# Editing a minibinder against a TrmB domain protein

The target is the transcription regulator TrmB N-terminal domain-containing protein from Nitrosotenuis.

Target sequence: MTGGEKMFTINGNGKEVAELFKKFGLNEYESRVYFTLQISGKTKVGKLWVPAGVPQSKVYNTVQMLSTKGLVETTNLKPLEVRAKPFLRFANEYLTDKKCSLYEIQEKIDGYREVTRNNKLVRVVV

Starting binder: SLMIEALKVDIYMAKIAIEKYGLSDSIIKLLKEVIELFESGDIKASMKKFEKLYKKINKAVKEQQ

This is the structural model for those sequences.
Amino acid sequence: MTGGEKMFTINGNGKEVAELFKKFGLNEYESRVYFTLQISGKTKVGKLWVPAGVPQSKVYNTVQMLSTKGLVETTNLKPLEVRAKPFLRFANEYLTDKKCSLYEIQEKIDGYREVTRNNKLVRVVV
Amino acid sequence: SLMIEALKVDIYMAKIAIEKYGLSDSIIKLLKEVIELFESGDIKASMKKFEKLYKKINKAVKEQQ
């Protein structure tokens, strides 16, 4: 029952990480840049394209997209620097947003059910 | 759960950074504490301790640069 494969393995971790990042809406360039920043720490944006393996022409837009998602922080200084935030923080914010959306949907369903049971549907409007 | 998967990813990336920069024994000990809490099922405590670990890793990496 238990005692099979360990839950966390080195050999599969890179592929599992990439797949998880994709589930959270990161494209391949975003995933490569974010992973690189997590490993290397605060880095000049203009230098990221080499270790991340992304086109030099794409690196600034990729950082901007990650910043919009809340996965990185940029500085106002020249040259621009960027550092990663923990993935856990992004995931927590993502789940909170999904929970709020689910609560909103549930409230509409419950309101519809109560009105349908007691009265005609036309009084459901919120 | 998605929070558990996110924490796994953060732990994995922290391990890589610690190895790459040869970070101190105190940081390695903190990582071990995070993992112990994770494996014991105390996910909330593990997450809280990871935030502390993450700050220490970032500071230590910056000091090597």
């Amino acid at each position: 029952m238990t005692g099979g494969e360990k839950m966390f393995t080195i050999n599969g971790n890179g592929k599992e990480v990439a797949e998880l990042f994709k589930k959270f809406g990161l494209n391949e360039y975003e995933s490569r840049v974010y992973f690189t920043l997590q490993i290397s720490g605060k880095t000049k944006v203009g230098k990221l394209w080499v270790p991340a393996g992304v086109p030099q022409s794409k690196v600034y837009n990729t950082v901007q997209m990650l910043s919009t998602k809340g996965l990185v922080e940029t500085t106002n200084l020249k040259p621009l620097e960027v550092r990663a935030k923990p993935f856990l923080r992004f995931a927590n914010e993502y789940l909170t947003d999904k929970k709020c959306s689910l609560y909103e949907i549930q409230e509409k369903i419950d309101g519809y059910r109560e009105v349908t049971r007691n009265n005609k549907l036309v009084r459901v409007v919120v | 759960s998605l929070m558990i998967e996110a924490l796994k990813v953060d732990i994995y990336m922290a391990k890589i950074a610690i190895e790459k920069y040869g970070l101190s024994d105190s940081i390695i000990k903190l990582l071990k504490e995070v993992i112990e809490l994770f494996e014991s099922g105390d996910i909330k405590a593990s997450m809280k301790k990871f935030e502390k670990l993450y700050k220490k890793i970032n500071k230590a990496v910056k000091e090597q640069q």

All structures and outcomes here are computed predictions, not measurements.

## The edge around the target's Gln38 to Ser40

Round 1. What does Y21H/E39K do to the starting binder?

Prediction: It should improve binding greatly, and it becomes the parent for further edits. In binder helix 1, Tyr21 only grazes the target's Ile39 and Ser40, whereas His21 hydrogen-bonds to the Ile39 backbone and rests against Ser40. The smaller polar ring seems to suit this edge. Binder position 39, in helix 2, makes no lasting contact with either side chain, so His21 is the likelier contributor.

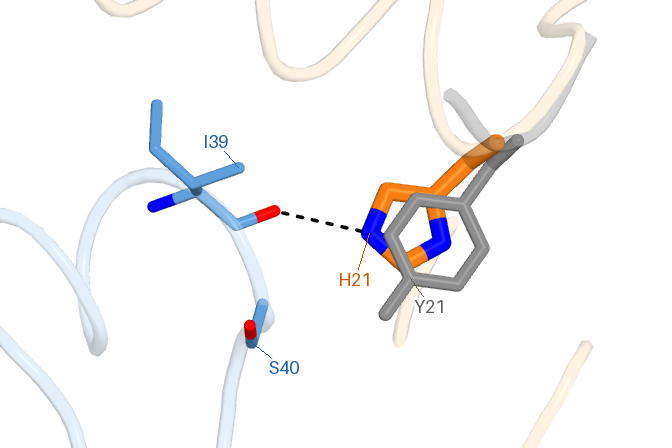
Y21H beside the target's Ile39 and Ser40, with the old side chain gray, the new one orange and target residues blue. These views use one predicted model apiece and draw its polar contacts as dashes; the description keeps to bonds found in a majority of the models.

Round 2. How does A17L/Y54L compare with the parent?

Prediction: The pair is expected to be very harmful, and the parent stays. Binder Ala17 normally touches the target's Ile39. Tyr54, in binder helix 3, lies against the target's Lys85 and Pro86 and hydrogen-bonds to Gln38 and the Ala84 backbone. Leucine lacks both its ring and its hydroxyl, but the variant has no reliable placement, so the contacts cannot explain the result.

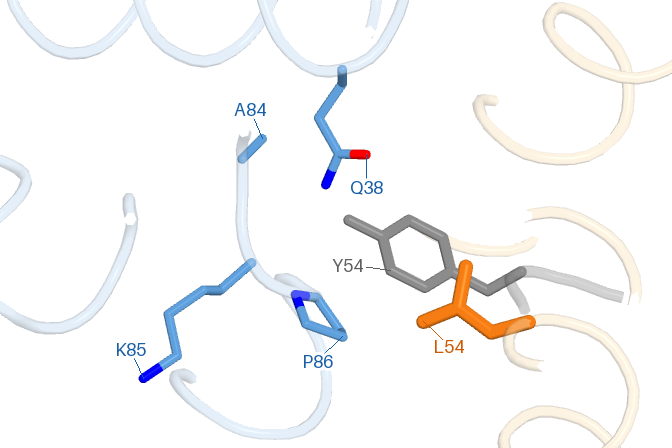
Y54L with the target's Gln38, Ala84, Lys85 and Pro86.

Round 3. What follows from K15N/Y54N?

Prediction: These edits are predicted to impair binding severely and are dropped. Binder Asn54 merely brushes the target's Pro86, giving up tyrosine's hydrogen bonds and broad packing. Position 15 has no stable target contact before or after, which points toward the lost ring as the main cost.

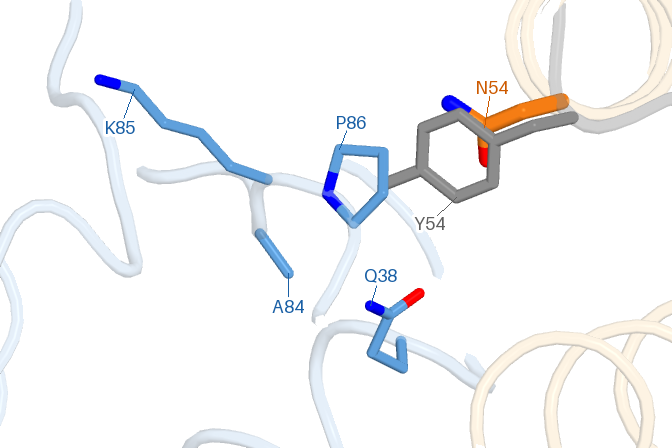
Y54N with the target's Gln38, Ala84, Lys85 and Pro86.

Round 4. How does the binder fare with A6G/Q65D?

Prediction: A large loss of binding is expected, so the parent is kept. In binder helix 1, Ala6 sits against the target's Phe87, which Gly6 hardly reaches. Glycine also tends to loosen helices. At the binder's tail, Asp65 loses the hydrogen bonds that Gln65 makes to the target's backbone at Ser40 and Lys42. Either change could be responsible.

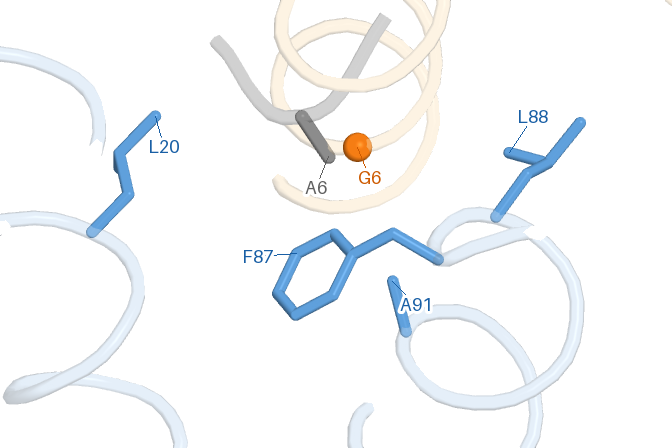
A6G with the target's Leu20, Phe87, Leu88 and Ala91.

Round 5. What is the effect of A17L/Q65V?

Prediction: It is predicted to be harmful and is set aside. Binder Leu17 touches the target's Ile39, as alanine does. Val65 leans on the target's Lys42, but its side chain cannot hydrogen-bond. Binder Tyr54 also loses contact with the target's Gln38. Since Leu17 can be accommodated here, it probably does not account for round 2 by itself.

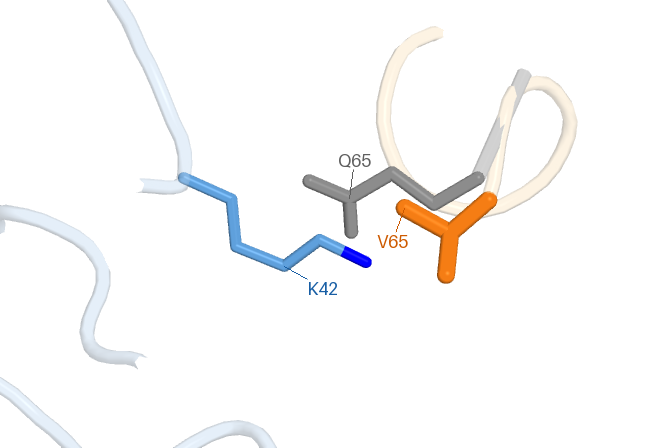
Q65V near the target's Lys42, with the old binder laid onto the new pose.

Round 6. What happens with H21I/Y54W?

Prediction: Modelled binding is badly impaired, and neither edit is kept. Binder Ile21 has no polar group to replace histidine's bond to the target's Ile39 backbone, and Trp54 may be too bulky for the surface by the target's Pro86. Both ideas are tentative because no dependable complex emerges.

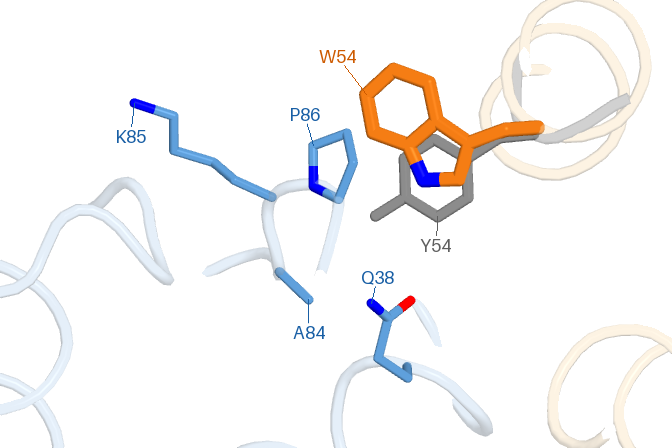
Y54W with the target's Gln38, Ala84, Lys85 and Pro86, the variant laid onto the earlier design's pose.

Round 7. How does E5W/H21L affect the complex?

Prediction: It should be very harmful, leaving the parent unchanged. Glu5, early in binder helix 1, only skims the target's Leu20 and Lys23. The variant's position is uncertain, so tryptophan's contacts are unknown. Both designs with an aliphatic residue at binder position 21 lose a clear pose, suggesting that histidine's polar ring matters, though each carries another edit.

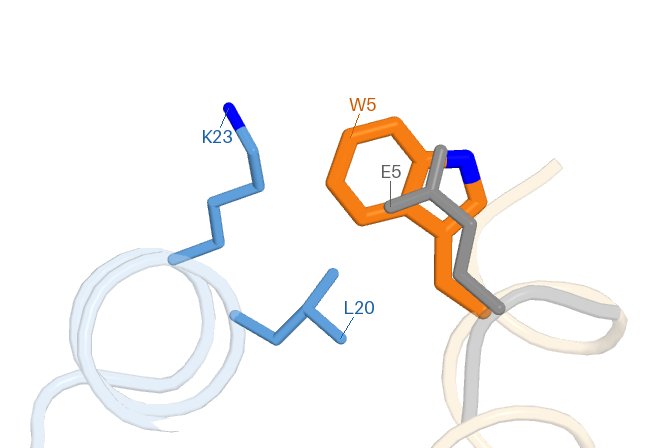
E5W with the target's Leu20 and Lys23.

## The face around the target's Phe87 and its flanks

Round 8. What does Y54H/V61I do in binder helix 3?

Prediction: The pair is predicted to improve binding and becomes the new parent. Binder His54 keeps the hydrogen bond to the target's Gln38 and the packing on Lys85 and Pro86, though it gives up the bond to Ala84. Ile61, one carbon larger than valine, settles against the target's Ser40 and Gly41, which Val61 scarcely reaches. A compact ring and a better-filled edge may both contribute.

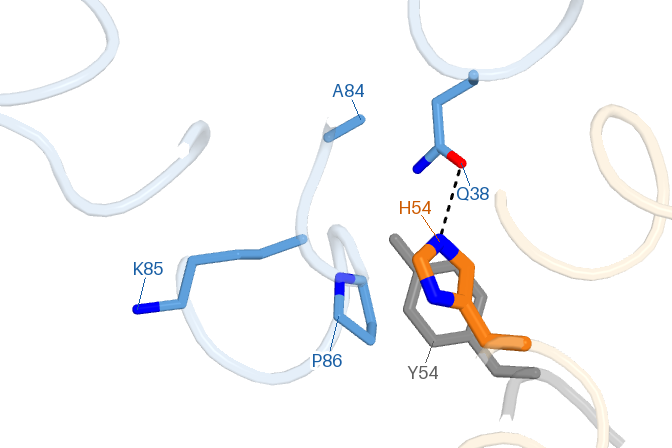
Y54H with the target's Gln38, Ala84, Lys85 and Pro86.

Round 9. How does Y12S/I61L fare?

Prediction: The edits are expected to impair binding and are not carried forward. Tyr12, in binder helix 1, hydrogen-bonds to the target's backbone at Phe8 and Ile10 and packs against Ile10, Asn13 and Val17. Serine seems too short for this loop region, making only a glancing contact with Ile10. Binder Leu61 keeps the target's Gly41 but loses Ser40.

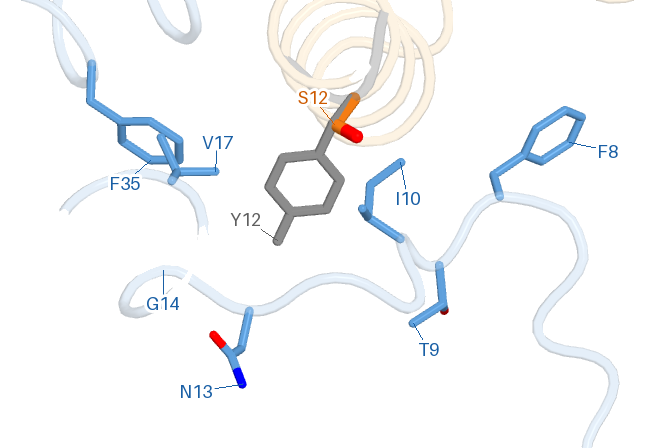
Y12S with target residues including Phe8, Ile10, Asn13 and Val17.

Round 10. What results from L7A/E51K?

Prediction: A harmful effect on binding is predicted, and the parent remains. Glu51, in binder helix 3, forms a salt bridge with the target's Arg89. Lysine shares arginine's positive charge and makes no lasting contact. Binder Ala7 actually meets the target's Leu88 more firmly than Leu7 does, so the charge reversal is the more plausible cause.

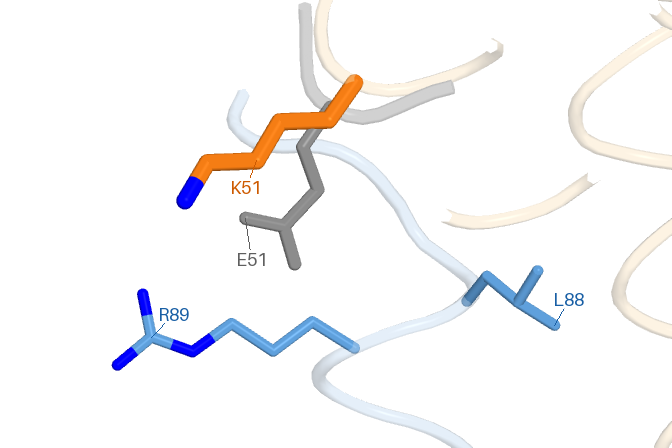
E51K with the target's Leu88 and Arg89.

Round 11. What does M3F/M13A do in binder helix 1?

Prediction: It is expected to impair binding sharply and is discarded. Binder Phe3 retains the target's Asn92 and Leu95 but loses methionine's contact with Ala91. Binder Met13 reaches the target's Phe21, Phe35 and Gln38, while Ala13 touches only Gln38. Leaving two aromatic rings without their hydrophobic partner is probably costly, though the effect of Phe3 cannot be separated out.

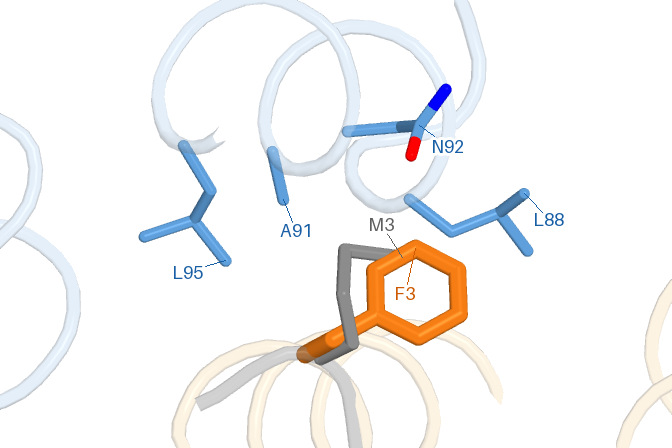
M3F with the target's Leu88, Ala91, Asn92 and Leu95.

Round 12. How does the same helix respond to E5G/A6G?

Prediction: The change should be very harmful, so the parent stands. Binder Glu5 now packs against the target's Leu20, and Ala6 against Phe87. The glycines leave only faint contacts and may destabilize the helix. As in round 4, a large predicted loss accompanies the removal of Ala6's methyl group.

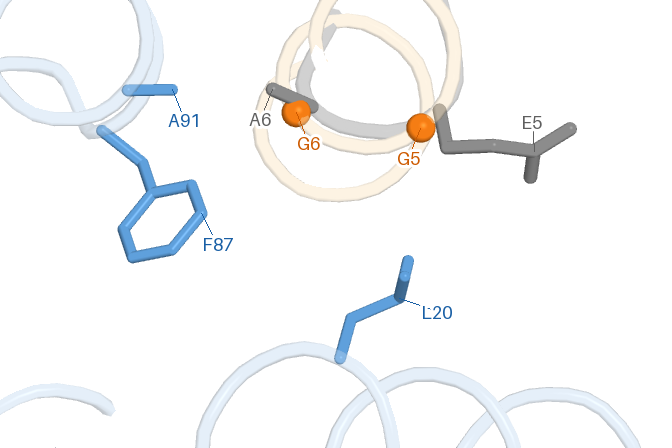
A6G and E5G with the target's Leu20, Phe87 and Ala91.

## The charged rim and neighboring contacts

Round 13. What comes of V9A/K62E?

Prediction: It is predicted to be helpful, and this design takes over as the parent. Lys62, late in binder helix 3, sits near the target's similarly charged Lys42. Glu62 instead packs against Lys42 and forms a salt bridge with the target's Arg83, plausibly turning repulsion into attraction. Binder Ala9 keeps the target's Val17 but gives up valine's contacts with Leu20 and Phe21, so it may be tolerated without helping.

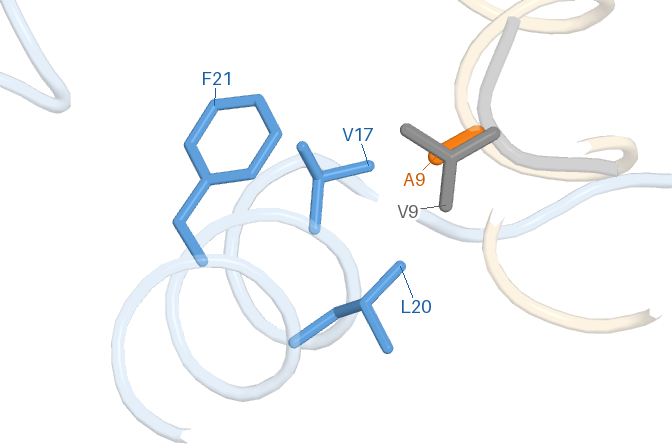
V9A with the target's Val17, Leu20 and Phe21.

Round 14. How does E51D/H54F compare?

Prediction: The pair is expected to be harmless but no real gain, so the parent is retained. Binder Asp51 preserves the salt bridge with the target's Arg89. Phe54 loses histidine's hydrogen bond but packs against the target's Gln38, Ala84, Lys85 and Pro86. A single aromatic ring here may matter more than any one hydrogen bond.

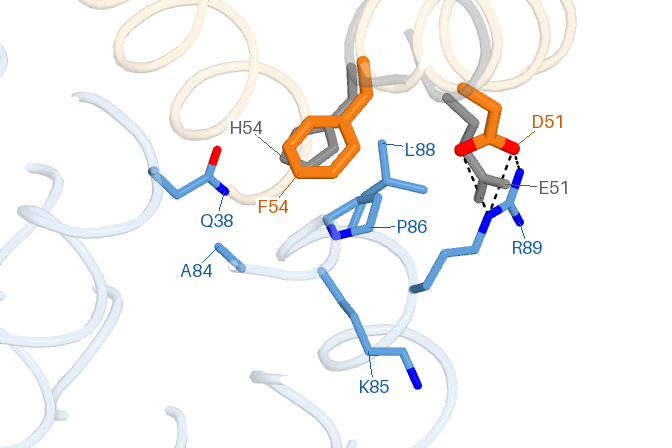
H54F and E51D with target residues including Gln38, Pro86 and Arg89.

Round 15. What is the effect of L31P/F50D?

Prediction: Binding is predicted to be heavily impaired, and the edits are dropped. Binder Phe50 rests on the target's Leu88, a hydrophobic contact that charged Asp50 does not keep. Position 31 has no steady target contact, but proline could distort binder helix 2. The binder shifts on the target and loses its salt bridge to Arg89, which might reflect a disturbed fold.

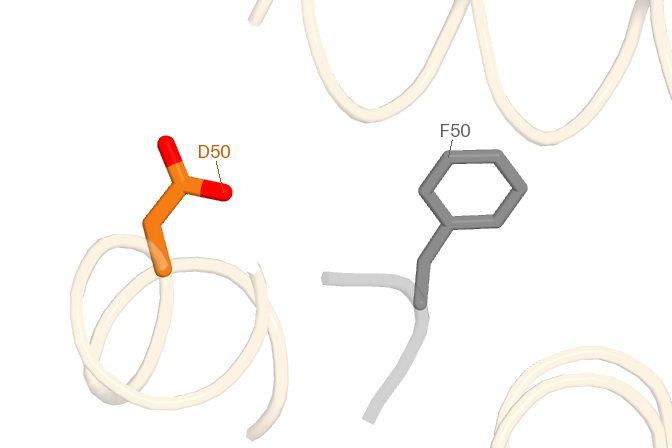
F50D, with the old binder laid onto the new pose and no target residue near enough to draw.

Round 16. What does Y12K/H54T do?

Prediction: It should be harmful, and the parent is kept. In this parent, binder Tyr12 spreads across the target's Asn11, Gly12, Asn13, Val17 and Phe35. Lys12 retains only Asn13 while adding a salt bridge to the target's Glu16. Binder Thr54 keeps the target's Pro86 but loses Lys85 and the bond to Gln38. One new charge pair apparently cannot make up for two lost rings.

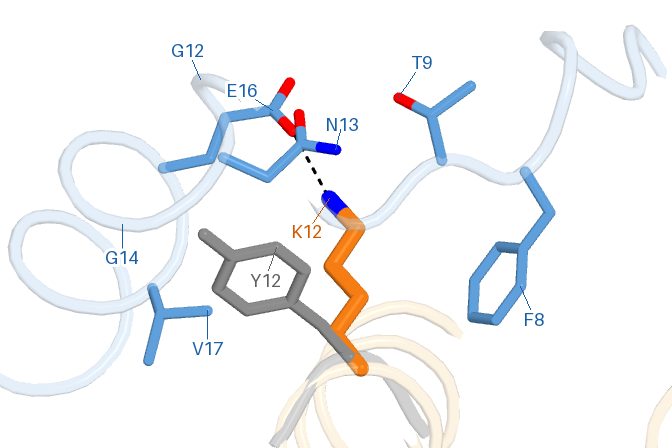
Y12K with target residues including Gly12, Asn13, Glu16 and Val17.

## The whole interface

The best design comes from round 13 and carries V9A/Y21H/E39K/Y54H/V61I/K62E. It has a confidently modelled interface and is predicted to bind far better than the starting binder.

Final binder: SLMIEALKADIYMAKIAIEKHGLSDSIIKLLKEVIELFKSGDIKASMKKFEKLHKKINKAIEEQQ

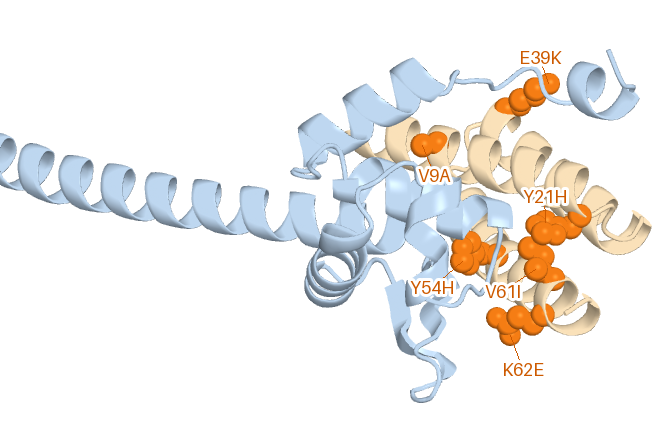
The final complex, with the target pale blue, the binder pale orange and side chains that differ from the start as orange spheres.

Because the edits come in pairs, preferences at single positions are inferences. The predictions favor a hydrophobic face on binder helix 1: Met3 by the target's Ala91 and Leu95, Ala6 on Phe87, and Met13 against Phe21 and Phe35. Binder Tyr12 covers the target's loop around Asn13, and Phe50 meets Leu88. Binder Leu2 and Asp10, never edited, also carry the modelled interface. Leu2 touches the target's Phe24 and Leu95, while Asp10 hydrogen-bonds to Gln38 and the backbone of Phe87 and Leu88.

Around this face, the predictions favor histidine at binder position 21 for the target's Ile39 backbone, a single aromatic ring at 54 over Pro86, isoleucine at 61 by Gly41, and glutamine at 65 for the Lys42 backbone. The target's Arg89 and Arg83 call for acidic partners at binder positions 51 and 62.

The predictions disfavor glycine or proline within the binder's helices, lysine facing the target's basic rim, and aliphatic residues at binder position 21. They also disfavor shortening Met13, placing a charge at 50, removing the ring at 12 or 54, and enlarging 54 to tryptophan.